User: The target is a VOC family protein from Nitrososphaerota: MPRISYLDFSAEDPERAVNFYNKVFGWQINKWEGPMEYWEIKTGEANELGIDGGLSKRDRIGQWITPFINVTSADQYTSKIEAGGGRIIQPKTAIPGIGYTLLFKDTESNTIGLFEENKNAK
The starting antibody Fv, numbered sequentially along each chain, is: VH: QVQLQESGPGLVKPSETLSLTCTVSGSSLSQYPWHWVRQPPGKGLEGLGVITYSDLAFYNSALMSRVTISKDNSKSQVSLKMSSLTAADTAVYYCARDRGDFGLDVWGQGTTVTVSS VL: DIQMTQSPSSLSASLGDRVTISCSASQGISNDLNWYQQKPDGTVKLLIYYASNLESGVPSRFSGSGSGTDYTLTISSLQPEDIATYYCQQSFTYPATFGGGTKLEIK

The two are predicted to dock like this:
Amino acid sequence: MPRISYLDFSAEDPERAVNFYNKVFGWQINKWEGPMEYWEIKTGEANELGIDGGLSKRDRIGQWITPFINVTSADQYTSKIEAGGGRIIQPKTAIPGIGYTLLFKDTESNTIGLFEENKNAK
Amino acid sequence: QVQLQESGPGLVKPSETLSLTCTVSGSSLSQYPWHWVRQPPGKGLEGLGVITYSDLAFYNSALMSRVTISKDNSKSQVSLKMSSLTAADTAVYYCARDRGDFGLDVWGQGTTVTVSS
Amino acid sequence: DIQMTQSPSSLSASLGDRVTISCSASQGISNDLNWYQQKPDGTVKLLIYYASNLESGVPSRFSGSGSGTDYTLTISSLQPEDIATYYCQQSFTYPATFGGGTKLEIK
């Protein structure tokens, strides 16, 4: 049941992107109060069809939009990804109090994320 | 600061097995892939293989029957074994950390291996 | 394994010259291409990652460009400390493979 549940946008100018999506689509975009510069995107109510997301400043040329797949355990998928021809490009990393993220390249060089929710992540 | 240091024998006889160790300080071994790369005298860099985040290893196809890469997280060591050595295996051997989309960012200073009778 | 072809194999240029080095892959590598500098003492240093991103601490006279199979490293104004051998390397698939190198000398 791993599904895409989150889209992470990158932007050259995050405030410009925030204003664009709020004005055009009415998305609620709020700066996250966490340890990194990040904006949370709500695209609708929890009971509506849709995908929420986030936004951060682009930190390299070629960074674009990263879909995240929810998993119950990132560790269960790392060896499957590599054995299947993917490459882990950012290892499992804790977001304290929220969970773990991991980035990989699929066989087509698309950047895809895994997210494992875990309130005890340190 | 991350430091990588290769160590092993400087001189090895033909047909023997080379064993090299890369000792890593200042970095978690389990958080990155680790590469072995060699350079024969007067020639270019040749990748030998990588041990990945999930402990899978991928090898240069021309050498894969003779090369094994492993790691020991408790000792912070990445190891290279190469069997059936010939004079063509004379080279400087490097280890390097793989930073994913950000290149091989830290290299050891290299260790010279000479294969000679 | 992906074959990387680098040209020229050696290059002699004057201080202040603009220098270009070419790297070609046997298949598309989606900008998963890095450039390294190896000094005469054997020390290897990352210059450019993901085709065009400058590594921290590398002088801005270095730049990378390209896409698909064809990539270029440029030094806009050659300096004495740029005497080195330069290598491209693909990260698209394991194992990592390198170009043959370009030895850069100052005339």
């Amino acid at each position: 049941m791993p599904r895409i549940s989150y889209l992470d946008f990158s932007a050259e100018d995050p405030e410009r992107a925030v204003n664009f999506y709020n004005k055009v689509f009415g998305w609620q975009i709020n700066k996250w109060e966490g340890p990194m510069e990040y904006w949370e995107i709500k695209t609708g109510e929890a009971n509506e069809l849709g995908i929420d997301g986030g936004l951060s400043k682009r930190d390299r040329i070629g960074q674009w939009i990263t879909p995240f797949i929810n998993v119950t355990s990132a560790d269960q998928y790392t060896s499957k990804i590599e054995a299947g021809g993917g490459r882990i490009i950012q290892p499992k990393t804790a977001i304290p109090g929220i969970g773990y993220t991991l980035l990989f390249k699929d066989t087509e060089s698309n950047t895809i994320g895994l997210f494992e929710e875990n309130k005890n992540a340190k | 600061q991350v430091q990588l240091q290769e160590s092993g024998p400087g001189l090895v006889k033909p047909s023997e097995t080379l064993s090299l160790t890369c000792t890593v300080s200042g970095s978690s071994l389990s958080q990155y892939p680790w590469h072995w790369v060699r350079q024969p005298p007067g020639k270019g860099l040749e990748g030998l293989g990588v041990i990945t985040y999930s402990d899978l290893a991928f090898y240069n196809s021309a050498l894969m029957s003779r090369v094994t890469i492993s790691k020991d997280n408790s000792k912070s060591q990445v190891s290279l074994k190469m069997s059936s050595l010939t004079a063509a295996d004379t080279a400087v051997y490097y280890c390097a950390r793989d930073r994913g989309d950000f290149g091989l960012d830290v290299w050891g200073q290299g260790t010279t291996v000479t294969v000679s009778s | 394994d992906i074959q990387m072809t680098q040209s020229p194999s050696s290059l002699s240029a004057s201080l202040g010259d603009r220098v270009t080095i070419s790297c070609s892959a046997s298949q598309g590598i989606s900008n998963d291409l890095n450039w390294y500098q190896q000094k005469p003492d054997g020390t290897v240093k990352l210059l450019i990652y993901y085709a065009s991103n400058l590594e921290s601490g590398v002088p801005s006279r270095f730049s990378g460009s390209g896409s698909g199979t064809d990539y270029t490293l440029t030094i806009s104004s050659l300096q004495p400390e740029d005497i080195a051998t330069y290598y491209c390397q693909q990260s698209f698939t394991y194992p990592a493979t390198f170009g043959g190198g370009t030895k850069l000398e100052i005339k």

Reply: Every structure and outcome here is a model prediction rather than an experimental measurement.

User: Light Tyr50, in CDR-L2, only grazes target Ile61, Gly62 and Lys105. Does light Y50W undermine what the starting design does well?

Reply: No, it is predicted to build on it, and this mutant becomes the incumbent. The tryptophan rests against target Arg60, Gly62 and Gln63. Its broader ring probably covers that loop better, although heavy Asp101 loses its salt bridge to Arg60.

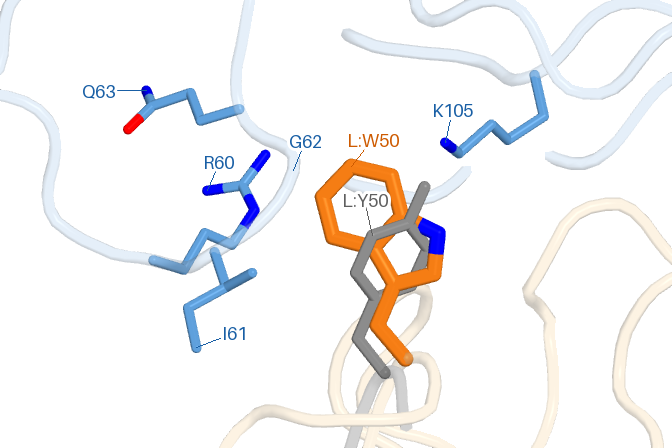
Light Y50W near target Arg60, Gly62 and Gln63, with the old side chain gray, the new one orange and target residues blue. In every panel, a dashed line is a polar contact in that particular model; the text counts only contacts that most of the models share.

User: Heavy Tyr53 contacts target Thr78, Ile88 and Pro91. Light Trp50 and Asn53 meet the Arg60 loop, and light Ser91's backbone hydrogen-bonds to target Arg87. Is binding lost with heavy Y53M plus light W50E/N53L/S91W?

Reply: Yes, predicted binding declines. Light Glu50 forms salt bridges with target Arg60 and Lys105, and light Trp91 keeps the backbone bond. However, light Leu53 loses hold of target Ile61, and heavy Met53 reaches only Ile88. The new charge pairs may not repay the lost contacts.

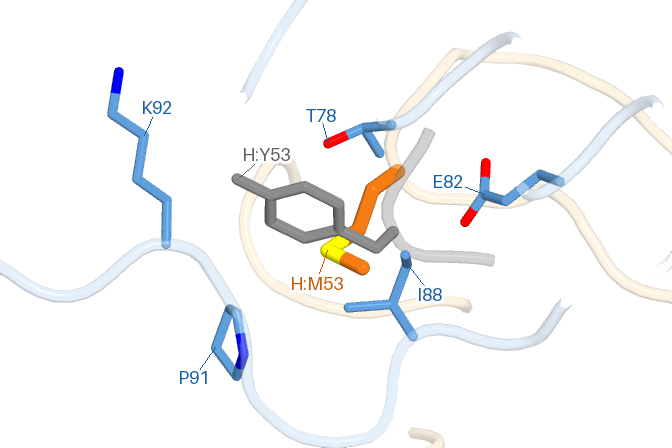
Heavy Y53M near target Thr78, Ile88 and Pro91.

User: Describe the change in predicted affinity from heavy Y53F alone, at that CDR-H2 tyrosine touching target Thr78, Ile88 and Pro91.

Reply: Predicted affinity holds about steady, so the incumbent stays. Phenylalanine keeps Ile88 and Pro91 but lets go of Thr78, suggesting that the hydroxyl adds little on this largely nonpolar patch.

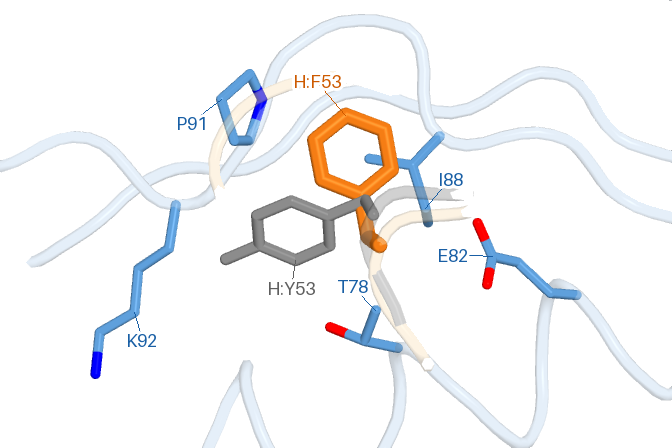
Heavy Y53F beside target Thr78, Ile88 and Pro91.

User: Light Ser91, in CDR-L3, binds target Arg87 through its backbone. Does light S91K undermine the incumbent?

Reply: Yes, the prediction is worse. The backbone bond survives, but lysine puts a positive charge near Arg87, and repulsion is a likely cause. Neighboring contacts also shift, with light Asp32 losing its hydrogen bond to target Ser109.

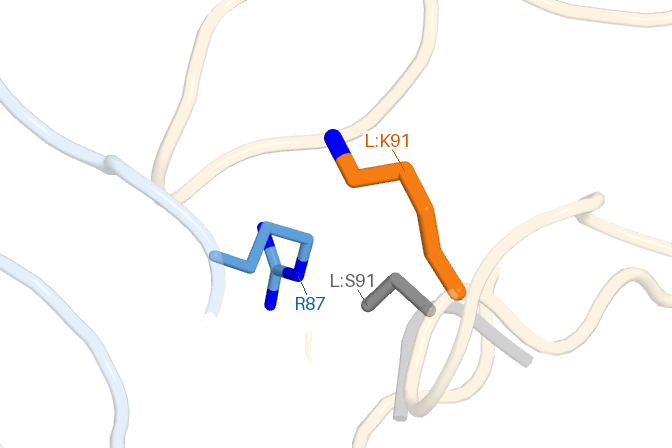
Light S91K next to target Arg87.

User: Heavy Gln31 touches target Pro91 and heavy Phe102 lies against target Arg60, while light Thr93 and Pro95 make no lasting contact. Is binding lost with heavy Q31E/F102E plus light T93N/P95R?

Reply: No, a large gain is predicted, and this mutant is the new incumbent. Heavy Glu102 keeps the Arg60 contact and adds a salt bridge. Heavy Asp101 regains its own bridge to Arg60, and light Tyr94 gains a hydrogen bond to target Glu82. Heavy Glu31 and light Asn93 only brush the target, and light Arg95 has no stable contact. Pairing acids with Arg60 is a plausible explanation, but no substitution is isolated.

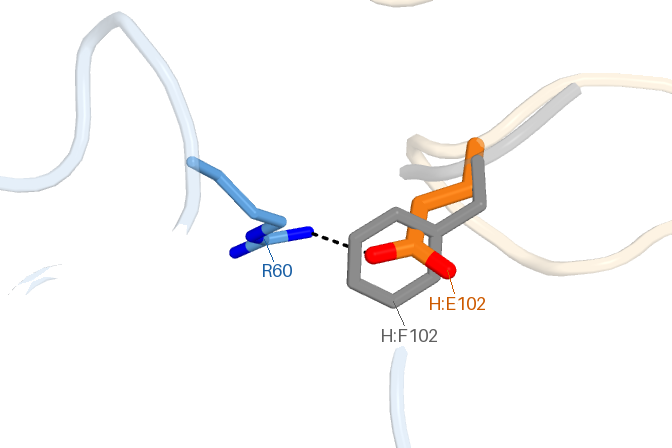
Heavy F102E next to target Arg60.

User: Heavy Ser54, in CDR-H2, touches target Ser79 and hydrogen-bonds to Glu82 through both backbone and side chain. What does heavy S54Y do to predicted affinity?

Reply: It falls sharply. The tyrosine contacts only target Thr78, both bonds to Glu82 disappear, and heavy Leu56 loses target Ala83. The ring seems too bulky to let this loop settle against the target's helix.

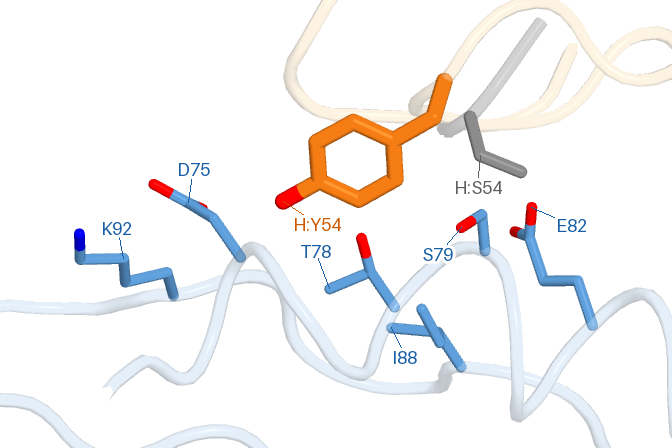
Heavy S54Y near target Thr78, Ser79 and Glu82.

User: Does heavy S54F, replacing the same Glu82-binding serine, undermine the incumbent?

Reply: Yes, severely, according to the prediction. Phenylalanine likewise touches only target Thr78 and loses the same contacts. The two rings behave alike, which points to bulk and the loss of serine's hydrogen bonds as the problem.

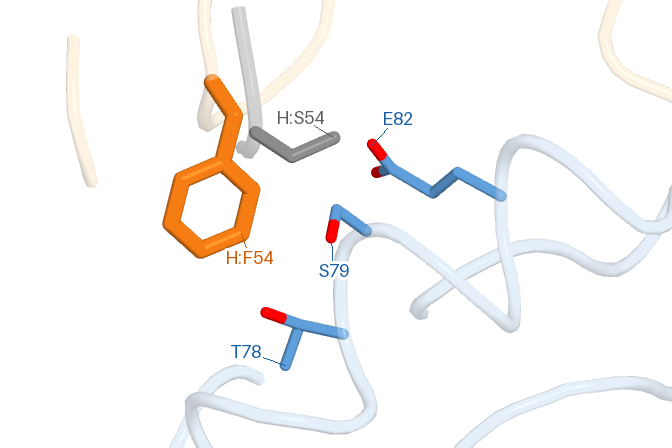
Heavy S54F near target Thr78, Ser79 and Glu82.

User: Heavy Leu56 contacts target Glu82 and Ala83, and heavy Gly100 skims the Arg87 strand. Light Asp32 bonds with target Arg87 and Ser109, and light Ser91 with Arg87. Is binding lost with heavy L56F/G100K plus light D32E/S91A?

Reply: Yes, predicted binding declines steeply. The mutant cannot be placed reliably on the target, so its contacts are unknown. Lysine near Arg87 or a longer acid at light 32 could disturb the fit, but neither is tested alone.

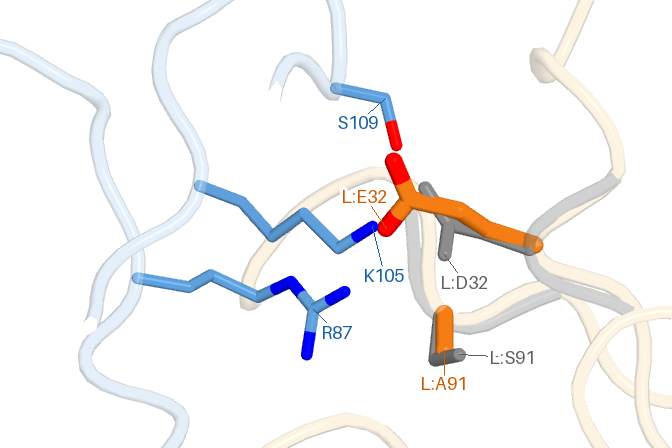
Light D32E/S91A overlaid on the incumbent's pose, with target Arg87, Lys105 and Ser109.

User: Heavy Tyr53 touches target Ile88 and Pro91, heavy Gly100 skims Ile89, and heavy Asp101 forms salt bridges with Arg60 and Lys105. Light Asn53 bonds to target Ile61's backbone. Describe the predicted affinity with heavy Y53V/G100A/D101Y plus light N53R.

Reply: It drops a long way, and no dependable binding geometry emerges. Removing an acid and adding an arginine near the basic Arg60 region may be costly, though the result cannot be assigned to any one substitution.

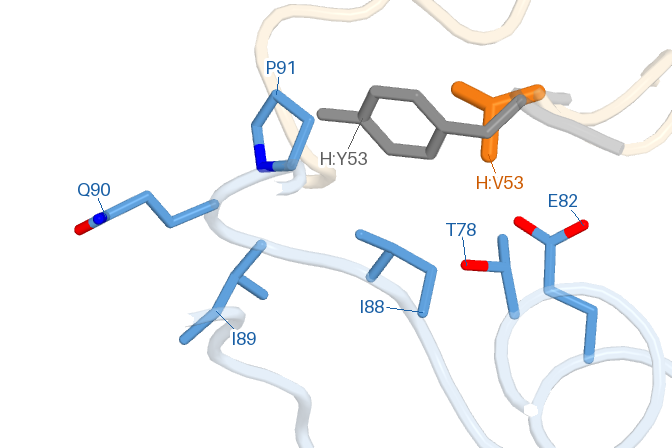
Heavy Y53V near target Thr78, Ile88 and Pro91.

User: Heavy Thr52 and Ser54 hydrogen-bond to target Glu82, while heavy Phe58 and Arg99 lightly touch target Glu82 and Ile89, respectively. Does heavy T52S/S54A/F58L/R99V undermine the incumbent?

Reply: Yes, it is predicted to be much worse, with an uncertain placement. Alanine cannot make Ser54's side-chain hydrogen bond, which may contribute, but the other substitutions could matter too.

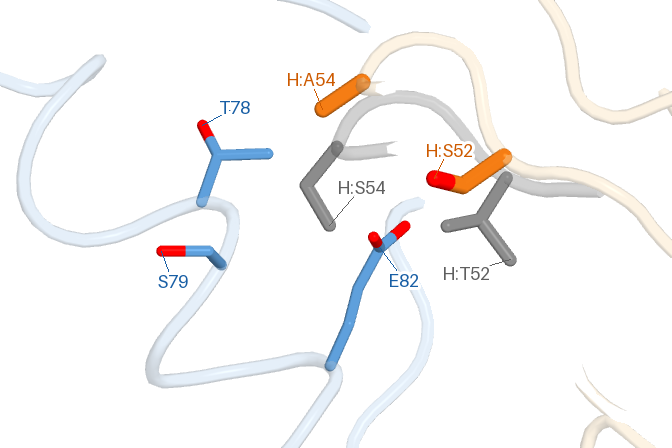
Heavy T52S/S54A overlaid on the incumbent's pose, with target Thr78, Ser79 and Glu82.

User: Heavy Tyr53 lies on target Ile88 and Pro91. Light Ser30 grazes target Glu108 and Ser109, light Asn53 holds Ile61, and light Phe92 touches Ser109. Is binding lost with heavy Y53E plus light S30D/N53R/F92Y?

Reply: Yes, expected binding is far weaker, and the modelled complex is too uncertain to read. The mutant puts one acid by a nonpolar patch, another by target Glu108, and an arginine by target Arg60. Any of these could be unfavorable.

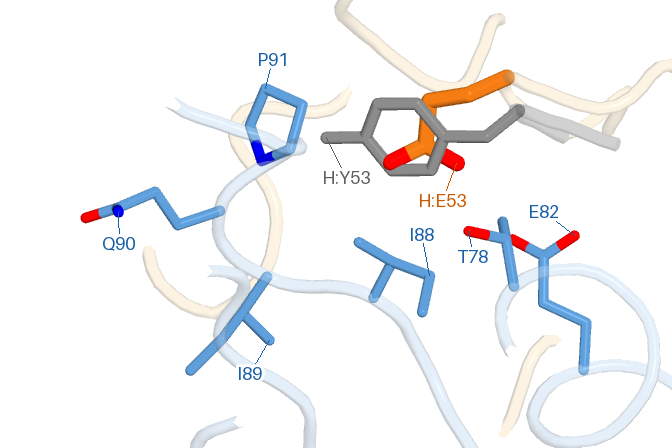
Heavy Y53E overlaid on the incumbent's pose, near target Glu82, Ile88 and Pro91.

User: Heavy Thr52 bonds to target Glu82, heavy Gly100 skims Ile89, and light Asp32 pairs with Arg87. Light Tyr94 touches target Arg87 and hydrogen-bonds to Glu82 and Ile88's backbone. How does predicted affinity change with heavy T52E/G100A plus light D32S/Y94F?

Reply: It falls greatly, leaving no trustworthy pose. Glu82 would face another acid and lose the tyrosine hydroxyl, while Arg87 would lose its acidic partner. These changes may well act together.

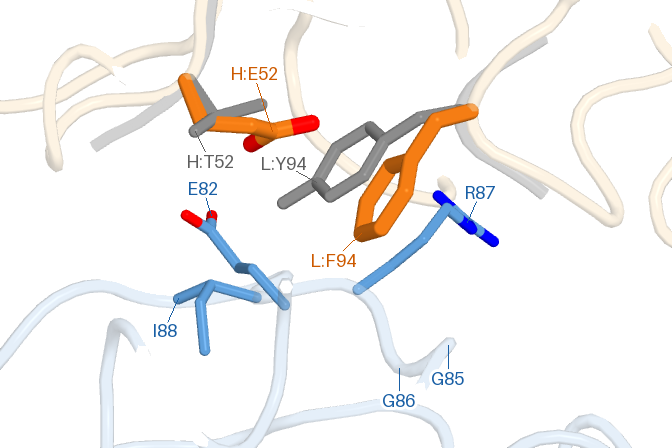
Heavy T52E and light Y94F overlaid on the incumbent's pose, near target Glu82, Arg87 and Ile88.

User: Heavy Thr52 and light Tyr94 share target Glu82, light Ser91 binds Arg87, and light Phe92 touches Ser109. Does heavy T52I plus light S91D/F92V/Y94W undermine the incumbent?

Reply: Yes, the prediction is far poorer, and the docking is unresolved. Two hydroxyls that bond to Glu82 are removed, a possible cause that cannot be separated from the changes at light 91 and 92.

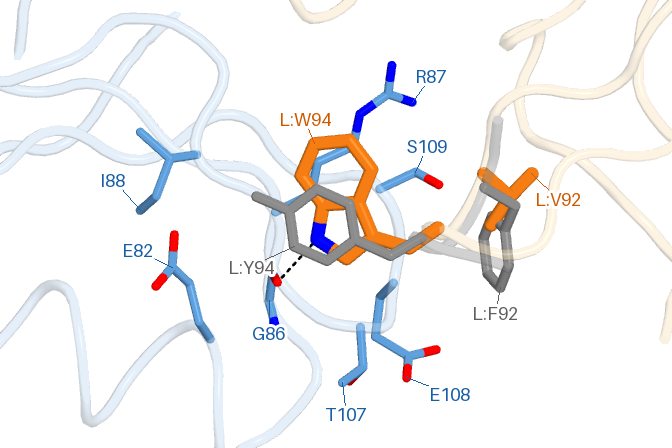
Light F92V/Y94W near target Glu82, Arg87 and Ser109.

User: Heavy Leu56 contacts target Glu82 and Ala83. Light Ser30 and Ser52 graze target Ser109 and Ile61, respectively, and light Tyr94 bonds to Glu82 and Ile88. Is binding lost with heavy L56H plus light S30H/S52W/Y94D?

Reply: Yes, modelled binding declines. Light His30 settles against target Ser109, and light Trp52 against Ile61 and Gly62. But light Asp94 keeps only the Arg87 contact, heavy His56 hardly reaches the helix, and heavy Ser54 loses its backbone bond to Glu82. Losses around Glu82 probably outweigh the gains at the edges.

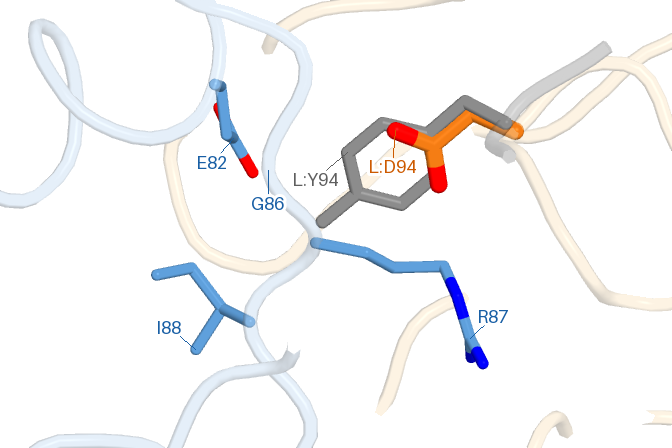
Light Y94D near target Glu82, Arg87 and Ile88.

User: Heavy Tyr53 contacts target Ile88 and Pro91. Describe the change in predicted affinity from heavy Y53V alone.

Reply: Predicted affinity rises, making this mutant the incumbent. Valine keeps the Ile88 contact, and heavy Glu31 now sits against target Pro91. A compact nonpolar side chain may let the neighboring loops fit more closely. The earlier decline with Y53V therefore probably reflects its accompanying substitutions.

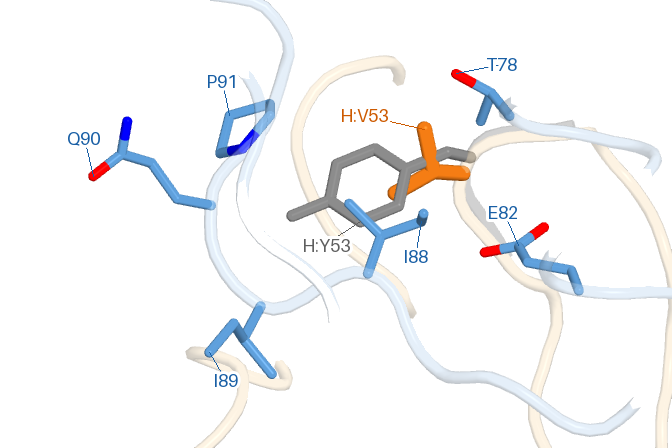
Heavy Y53V beside target Thr78, Ile88 and Pro91.

User: Light Ser91 still has its backbone bond to target Arg87. Does light S91R undermine the incumbent?

Reply: Yes, by a large predicted margin. That bond remains, but as with lysine, a positive charge sits close to Arg87 and probably repels it. Light Phe92 loses its backbone bond to Arg87 and light Trp50 loses target Arg60, despite heavy Val53 gaining contacts with target Thr78 and Glu82.

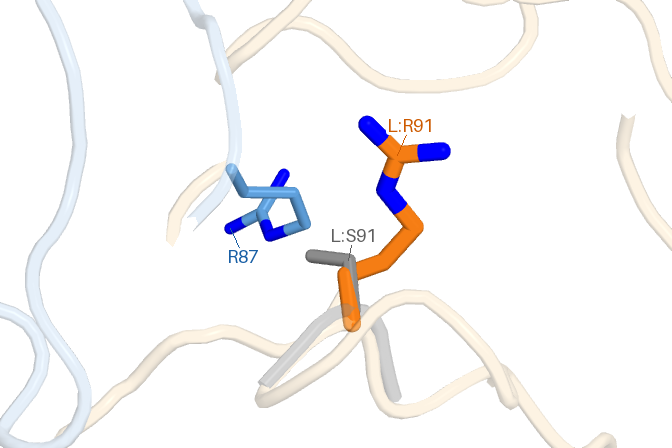
Light S91R next to target Arg87.

User: Which design is best overall?

Reply: The design carrying heavy Q31E/Y53V/F102E and light Y50W/T93N/P95R is predicted to bind far better than the starting antibody, with a confidently modelled interface.
Its sequences are: VH: QVQLQESGPGLVKPSETLSLTCTVSGSSLSEYPWHWVRQPPGKGLEGLGVITVSDLAFYNSALMSRVTISKDNSKSQVSLKMSSLTAADTAVYYCARDRGDEGLDVWGQGTTVTVSS VL: DIQMTQSPSSLSASLGDRVTISCSASQGISNDLNWYQQKPDGTVKLLIYWASNLESGVPSRFSGSGSGTDYTLTISSLQPEDIATYYCQQSFNYRATFGGGTKLEIK

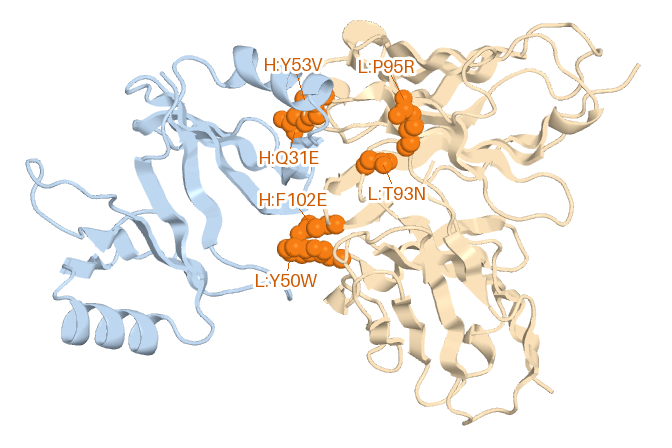
The final complex, with the target pale blue, the binder pale orange and side chains that differ from the start as orange spheres.

User: What does this target want from a binder?

Reply: The predictions favor hydroxyl partners for target Glu82, supplied by heavy Thr52, heavy Ser54 and light Tyr94, with heavy Leu56 against the same helix. They also favor acids facing the basic residues: heavy Asp101 for target Arg60 and Lys105, heavy Glu102 for Arg60, and light Asp32 for Arg87, which the backbones of light Ser91 and Phe92 also hold. Along the Arg60 loop, tryptophan does better than tyrosine at light 50, while light Asn53 bonds to target Ile61's backbone. Against target Ile88, compact valine is preferred to tyrosine at heavy 53.

The clearest things to avoid are aromatic rings at heavy 54 and positive charges at light 91. The predictions also disfavor stripping the polar partners from Glu82, Arg87 or Arg60, although that advice rests largely on mutants with several substitutions.